Mutating a nanobody against a Planctomycetales coiled-coil protein

The target was a coiled coil domain-containing protein from Planctomycetales.

Target sequence: MSDSNQPEQKKDMLAQLISSLKQERDEIALKIHLGKEDLKDEWEKLEARWNQLNDDYEPAKKAAAETADDVWQALKLVGDELKSGFQKIRKSL

Starting nanobody, numbered sequentially along the chain: QVQLVESGGGLVQAGGSLRLSCAASGFTLPIQAMAWYRQAPGKEREWVAAITGLIGLAKYADSVKGRFTISRDNAKNTVYLQMNSLKPEDTAVYYCYVYAGRSYWGQGTQVTVSA

Structure prediction before any mutation:
Amino acid sequence: MSDSNQPEQKKDMLAQLISSLKQERDEIALKIHLGKEDLKDEWEKLEARWNQLNDDYEPAKKAAAETADDVWQALKLVGDELKSGFQKIRKSL
Amino acid sequence: QVQLVESGGGLVQAGGSLRLSCAASGFTLPIQAMAWYRQAPGKEREWVAAITGLIGLAKYADSVKGRFTISRDNAKNTVYLQMNSLKPEDTAVYYCYVYAGRSYWGQGTQVTVSA
């Protein structure tokens, strides 16, 4: 009686996190460009890590059926770090 | 050549401690996160702990929270797993793991905890 196919929730959570990070990254980048030079060095490190995460995420997403759970967990952890770093920068704007 | 080399395993009595190391080399970009997995005989490999490279955000499996601590030495490109209050259930081969465009696994180090 009644079957359910449980998708990999880590992948879905990561996709939502990536979307949120992209929006937040775009907003912070604009504010720093407009005059928050004292945050520039910290922001550049975070932005480089965002670019690296995004570059790693796209191939994993494209090959999603073949991507192991280990990959989604690793990428989610990096996304969580970026979320924390972005929130810290935002508080200083 | 990308390498992950684990060390620090061994035989220890229950209640004892061990410190594992994972030295990473050959990566062309900064390592964003490093994780420890373990696999006991006849069981699937399970995630144990991970730490991120920029802020040092650490996360743990419930089974090891409060007993294991992960840390990182950026100058040596090395992560550590301090394992305290060891139990026989912790007996496994411990593997270091990095994802950087693809998965990289170390060769593993054996940890054996006797009753």

All structures here were computed rather than measured, so every effect on binding is a prediction.

The first mutant, Pro30Val + Thr52Asn, was expected to be a far weaker binder than the starting design, which remained the baseline. In the nanobody's CDR1, the Pro30 backbone had hydrogen-bonded to target Gln52. In CDR2, Thr52 had rested against target Leu77 and Glu81 and hydrogen-bonded to the latter. The mutant could not be placed reliably on the target. Losing proline's rigidity or threonine's compact fit could each have been responsible.

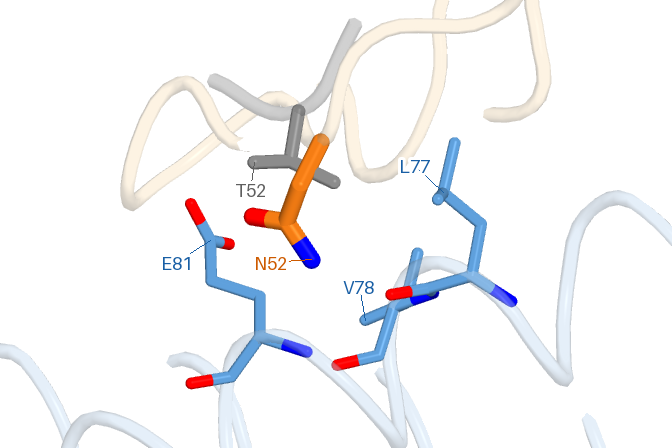
Thr52Asn overlaid on the earlier design's pose, with the old side chain gray, the new one orange and target Leu77, Val78 and Glu81 blue. The close-ups each come from a single predicted structure, whose polar contacts are dashed; some don't hold up in repeat predictions, and the text doesn't count them.

Gly53Thr + Leu54Arg, in CDR2, left predicted affinity about the same and was not kept. Leu54 had lain against target Lys45, Leu46 and Arg49. Arginine preserved much of that packing and formed a salt bridge with target Glu42, while Thr53 hydrogen-bonded to Arg49. Hydrogen bonds shifted elsewhere too, and the loss of those from CDR1 to target Gln52 and Asp56 may have offset the gains.

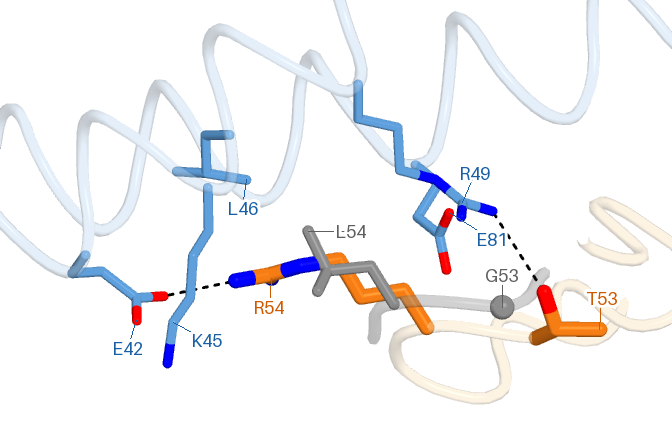
Leu54Arg and Gly53Thr with target Glu42, Lys45, Leu46, Arg49 and Glu81.

Ile55Asp was predicted to be harmless but no improvement, so the baseline stood. This CDR2 residue lost its packing against target Glu81 and brought a like charge close to it. Its backbone hydrogen bond to Glu81 survived, which may explain the tolerance.

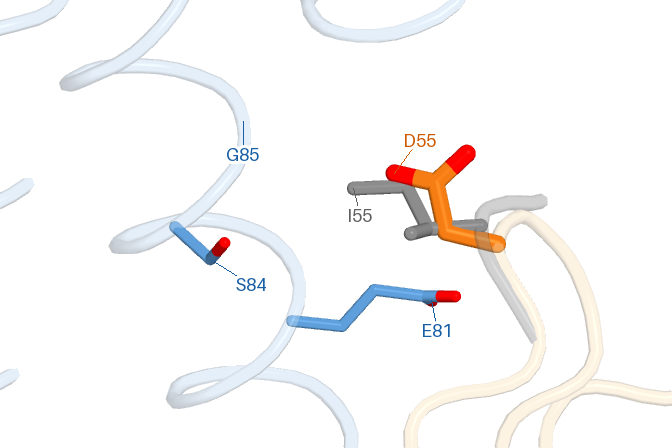
Ile55Asp with target Glu81, Ser84 and Gly85.

With Gly53Leu + Tyr99Gly, the modelled interaction got much weaker. Gly53 had only grazed target Arg49 and Glu81, whereas Tyr99 in CDR3 had packed against target Asp56, Val71 and Leu75. No dependable arrangement of the complex emerged. Removing the aromatic ring was a plausible cause, although crowding by Leu53 could not be excluded.

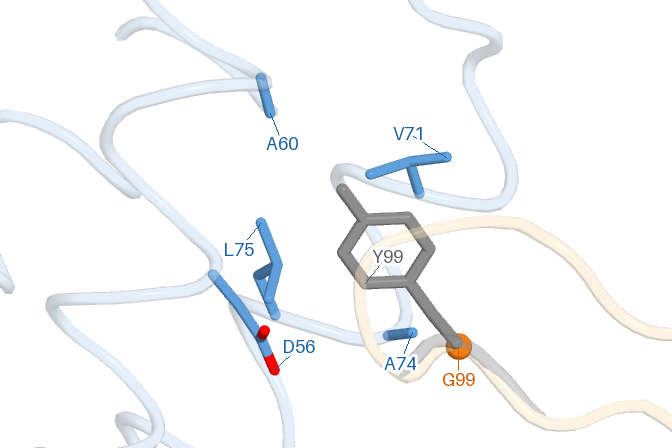
Tyr99Gly overlaid on the earlier pose, with target Asp56, Ala60, Val71, Ala74 and Leu75.

Ile55Gly was expected to reduce affinity. Isoleucine had met target Glu81 through both side chain and backbone, and the mutant's placement was uncertain. Since aspartate had been tolerated here, lost hydrophobicity seemed a less likely explanation than glycine making the loop too flexible.

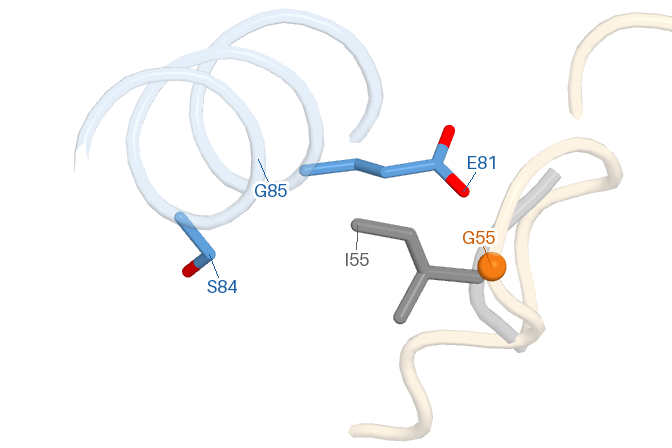
Ile55Gly with target Glu81, Ser84 and Gly85.

For Tyr97Asn, predicted affinity was far lower. The CDR3 tyrosine had leaned on target Asp70, and no trustworthy contacts could be assigned to its replacement. The short amide probably could not cover the same surface as the ring.

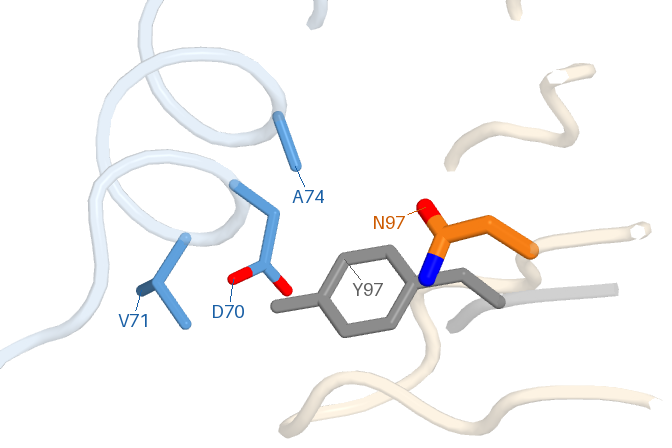
Tyr97Asn with target Asp70, Val71 and Ala74.

Tyr99Asn was predicted to be very harmful, and the model settled on no clear binding mode. This single mutation showed that position 99 mattered in its own right. A small polar side chain was presumably a poor partner for target Val71 and Leu75, the hydrophobic residues that the ring had covered.

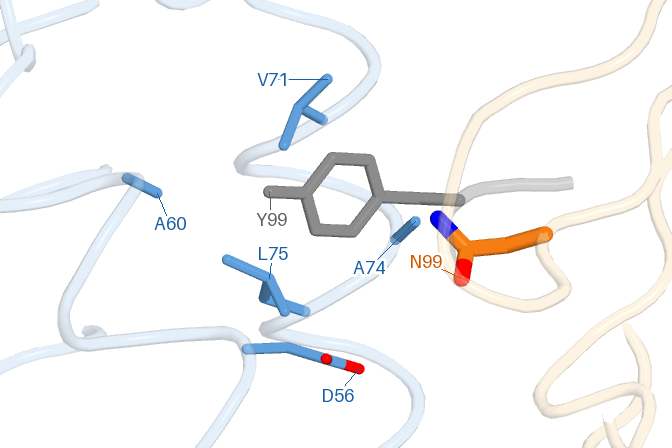
Tyr99Asn with target Asp56, Ala60, Val71, Ala74 and Leu75.

The CDR3 mutant Tyr97Arg + Ser103Gly was expected to be a much weaker binder. Arginine might in principle have paired with target Asp70, where Tyr97 had rested, but no convincing complex formed. Ser103 had only brushed target Val71. Together with Tyr97Asn, this pointed toward the missing ring, though the two mutations were not separated.

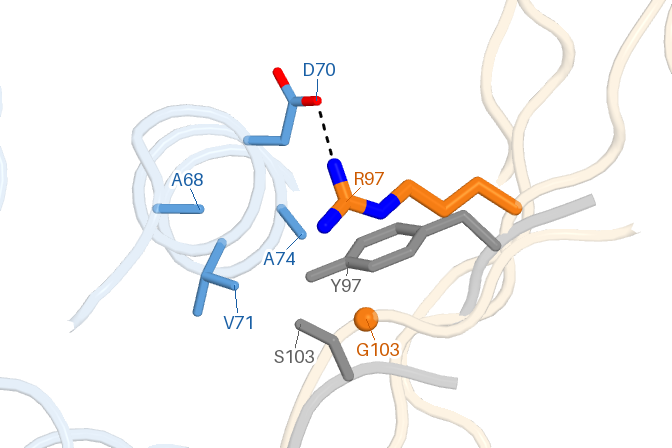
Tyr97Arg and Ser103Gly with target Ala68, Asp70, Val71 and Ala74.

Ile55Leu + Gly101Arg was expected to enhance affinity and became the baseline. Leu55 retained isoleucine's packing and backbone hydrogen bond with target Glu81. In CDR3, Gly101 had made a backbone hydrogen bond to target Asp56, which Arg101 only skimmed. These contacts did not explain the gain, and neither mutation could be credited alone.

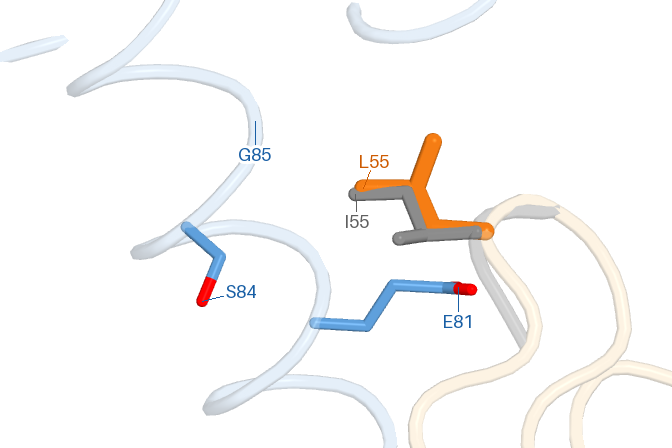
Ile55Leu with target Glu81, Ser84 and Gly85.

Leu54Asp made the modelled interaction far weaker than that of the new baseline. Leucine had sat against target Leu46 and Arg49, with its backbone bonded to Glu81, and the mutant had no reliable placement. Arginine had been tolerated here alongside Thr53, so the trouble may have been a short, negatively charged side chain near hydrophobic Leu46 and acidic Glu81.

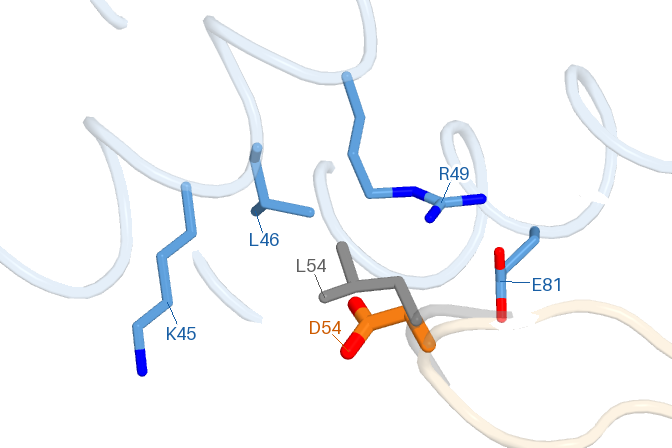
Leu54Asp with target Lys45, Leu46, Arg49 and Glu81.

Ile31Met + Thr52Asp was predicted to be strongly harmful. Ile31 in CDR1 had made only glancing contact with target Arg49, while Thr52 had hydrogen-bonded to target Glu81. The new contacts were uncertain. Swapping a hydroxyl donor for a carboxylate beside Glu81 could have caused repulsion, but Met31 may also have contributed.

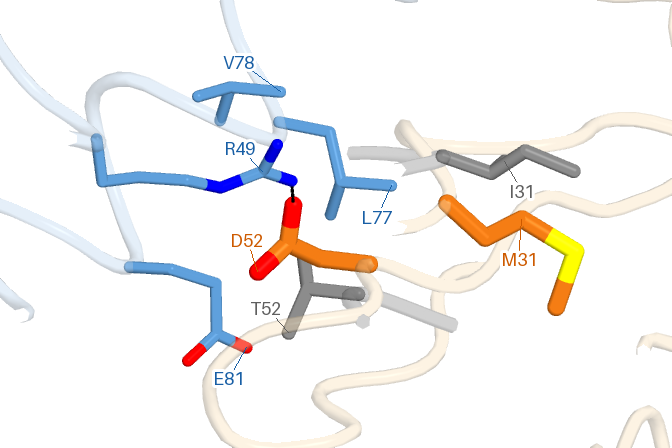
Thr52Asp and Ile31Met with target Arg49, Leu77, Val78 and Glu81.

After Leu57Ile, predicted affinity was essentially unchanged, and leucine stayed. This CDR2 position had touched target Asp80 and Glu81, and isoleucine kept only the Glu81 contact. Its packing against Asp80 therefore appeared dispensable.

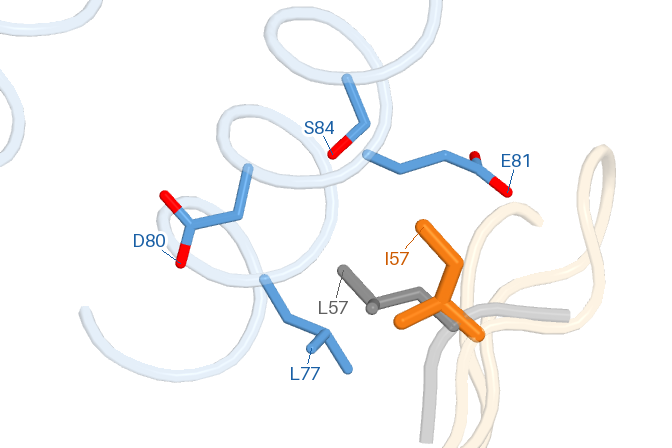
Leu57Ile with target Leu77, Asp80, Glu81 and Ser84.

Tyr99Phe was predicted to be helpful and joined Leu55 and Arg101 in the baseline. Without its hydroxyl, the ring's contacts shifted from target Asp56, Val71 and Leu75 to Ala74 and Leu75, suggesting that a fully nonpolar ring suited this patch. Nanobody Tyr97 also gained packing against Ala74 and a hydrogen bond to the target Asp70 backbone. Nanobody Gln32 gained a hydrogen bond to target Gln52, although it and framework Tyr37 lost some packing.

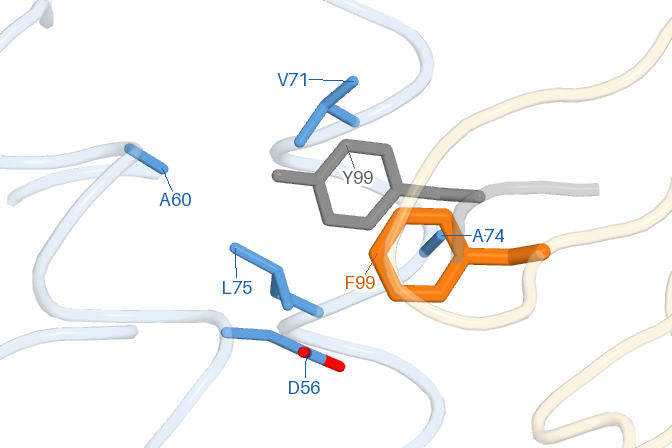
Tyr99Phe with target Asp56, Ala60, Val71, Ala74 and Leu75.

Gly53Thr + Leu54Gly was expected to bind about as well as the baseline and was not carried forward. Gly54 gave up leucine's packing against target Lys45, Leu46 and Arg49 but held the backbone hydrogen bond to Glu81. New hydrogen bonds to Arg49, from nanobody Thr53 and the Gln32 backbone, may have compensated. A large side chain at 54 was thus not essential, at least beside Thr53.

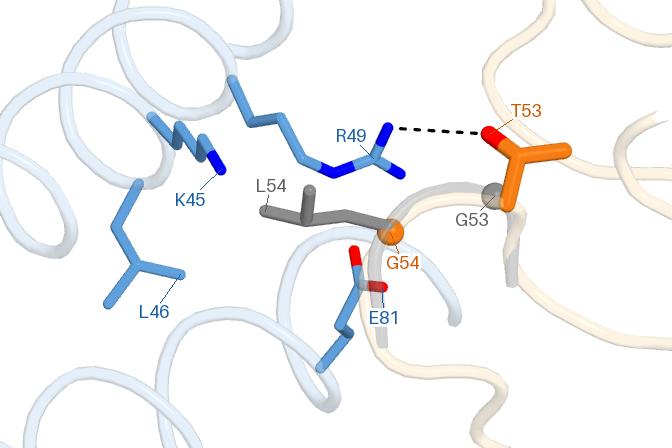
Leu54Gly and Gly53Thr with target Lys45, Leu46, Arg49 and Glu81.

With Ala33Leu + Arg101Ser, predicted affinity was higher, and both mutations entered the baseline. Ala33 in CDR1 had scarcely reached target Leu77, whereas leucine nestled against Ala74 and Leu77. Ser101 replaced arginine's marginal contact with hydrogen bonds to target Gln52 and Asp56. Better hydrophobic filling, better polar pairing or both apparently outweighed the packing lost by nanobody Thr52 and Lys59.

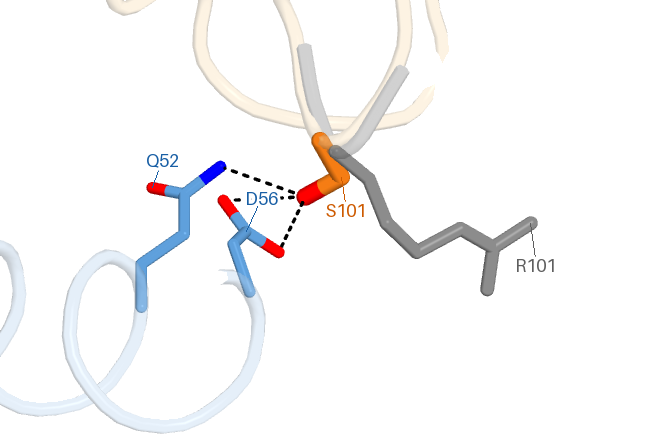
Arg101Ser with target Gln52 and Asp56.

Thr52Gln + Phe99Glu was expected to reduce affinity sharply and was dropped. Phe99 had covered target Val71, Ala74 and Leu75, and Thr52 had hydrogen-bonded to target Glu81. The mutant could not be positioned with confidence. Burying a charge on that nonpolar patch would probably be costly, and the longer glutamine may also have fitted poorly.

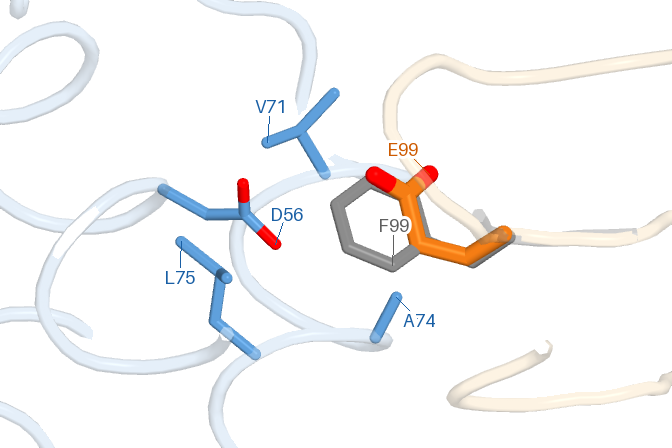
Phe99Glu overlaid on the earlier pose, with target Asp56, Val71, Ala74 and Leu75.

The best design carried Ala33Leu + Ile55Leu + Tyr99Phe + Gly101Ser. It was expected to be a far stronger binder than the start, and its interface was modelled with moderate confidence.

Final sequence: QVQLVESGGGLVQAGGSLRLSCAASGFTLPIQLMAWYRQAPGKEREWVAAITGLLGLAKYADSVKGRFTISRDNAKNTVYLQMNSLKPEDTAVYYCYVFASRSYWGQGTQVTVSA

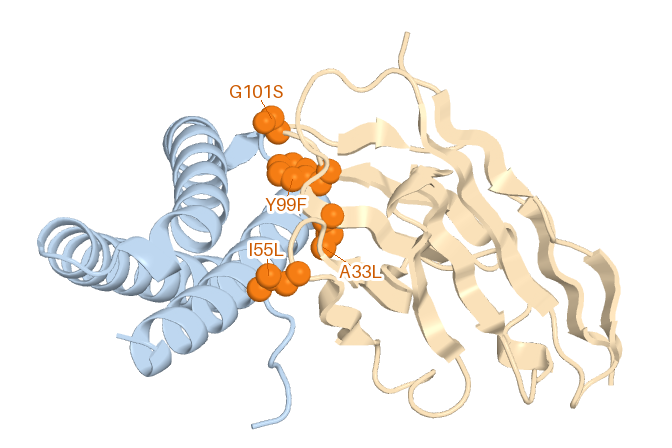
The whole final complex, with the target pale blue, the nanobody pale orange and the side chains that differ from the start as orange spheres.

Overall, the predictions favored nonpolar cover for the helical target surface formed by Val71, Ala74, Leu75 and Leu77. The nanobody supplied it with Phe99 and Leu33, together with Tyr97, which also hydrogen-bonded to target Asp70. Polar partners surrounded this core: nanobody Gln32 and Ser101 for target Gln52 and Asp56, nanobody Thr52 and the backbone at 54 and 55 for target Glu81, and nanobody Lys59 for target Asp80.

The predictions allowed some variety at nanobody positions 54, 55 and 57, but disfavored aspartate at 54, glycine at 55 and every tested loss of an aromatic ring at 97 or 99. They also favored keeping the small hydroxyl side chain of Thr52, though its replacements were only ever tested alongside another mutation.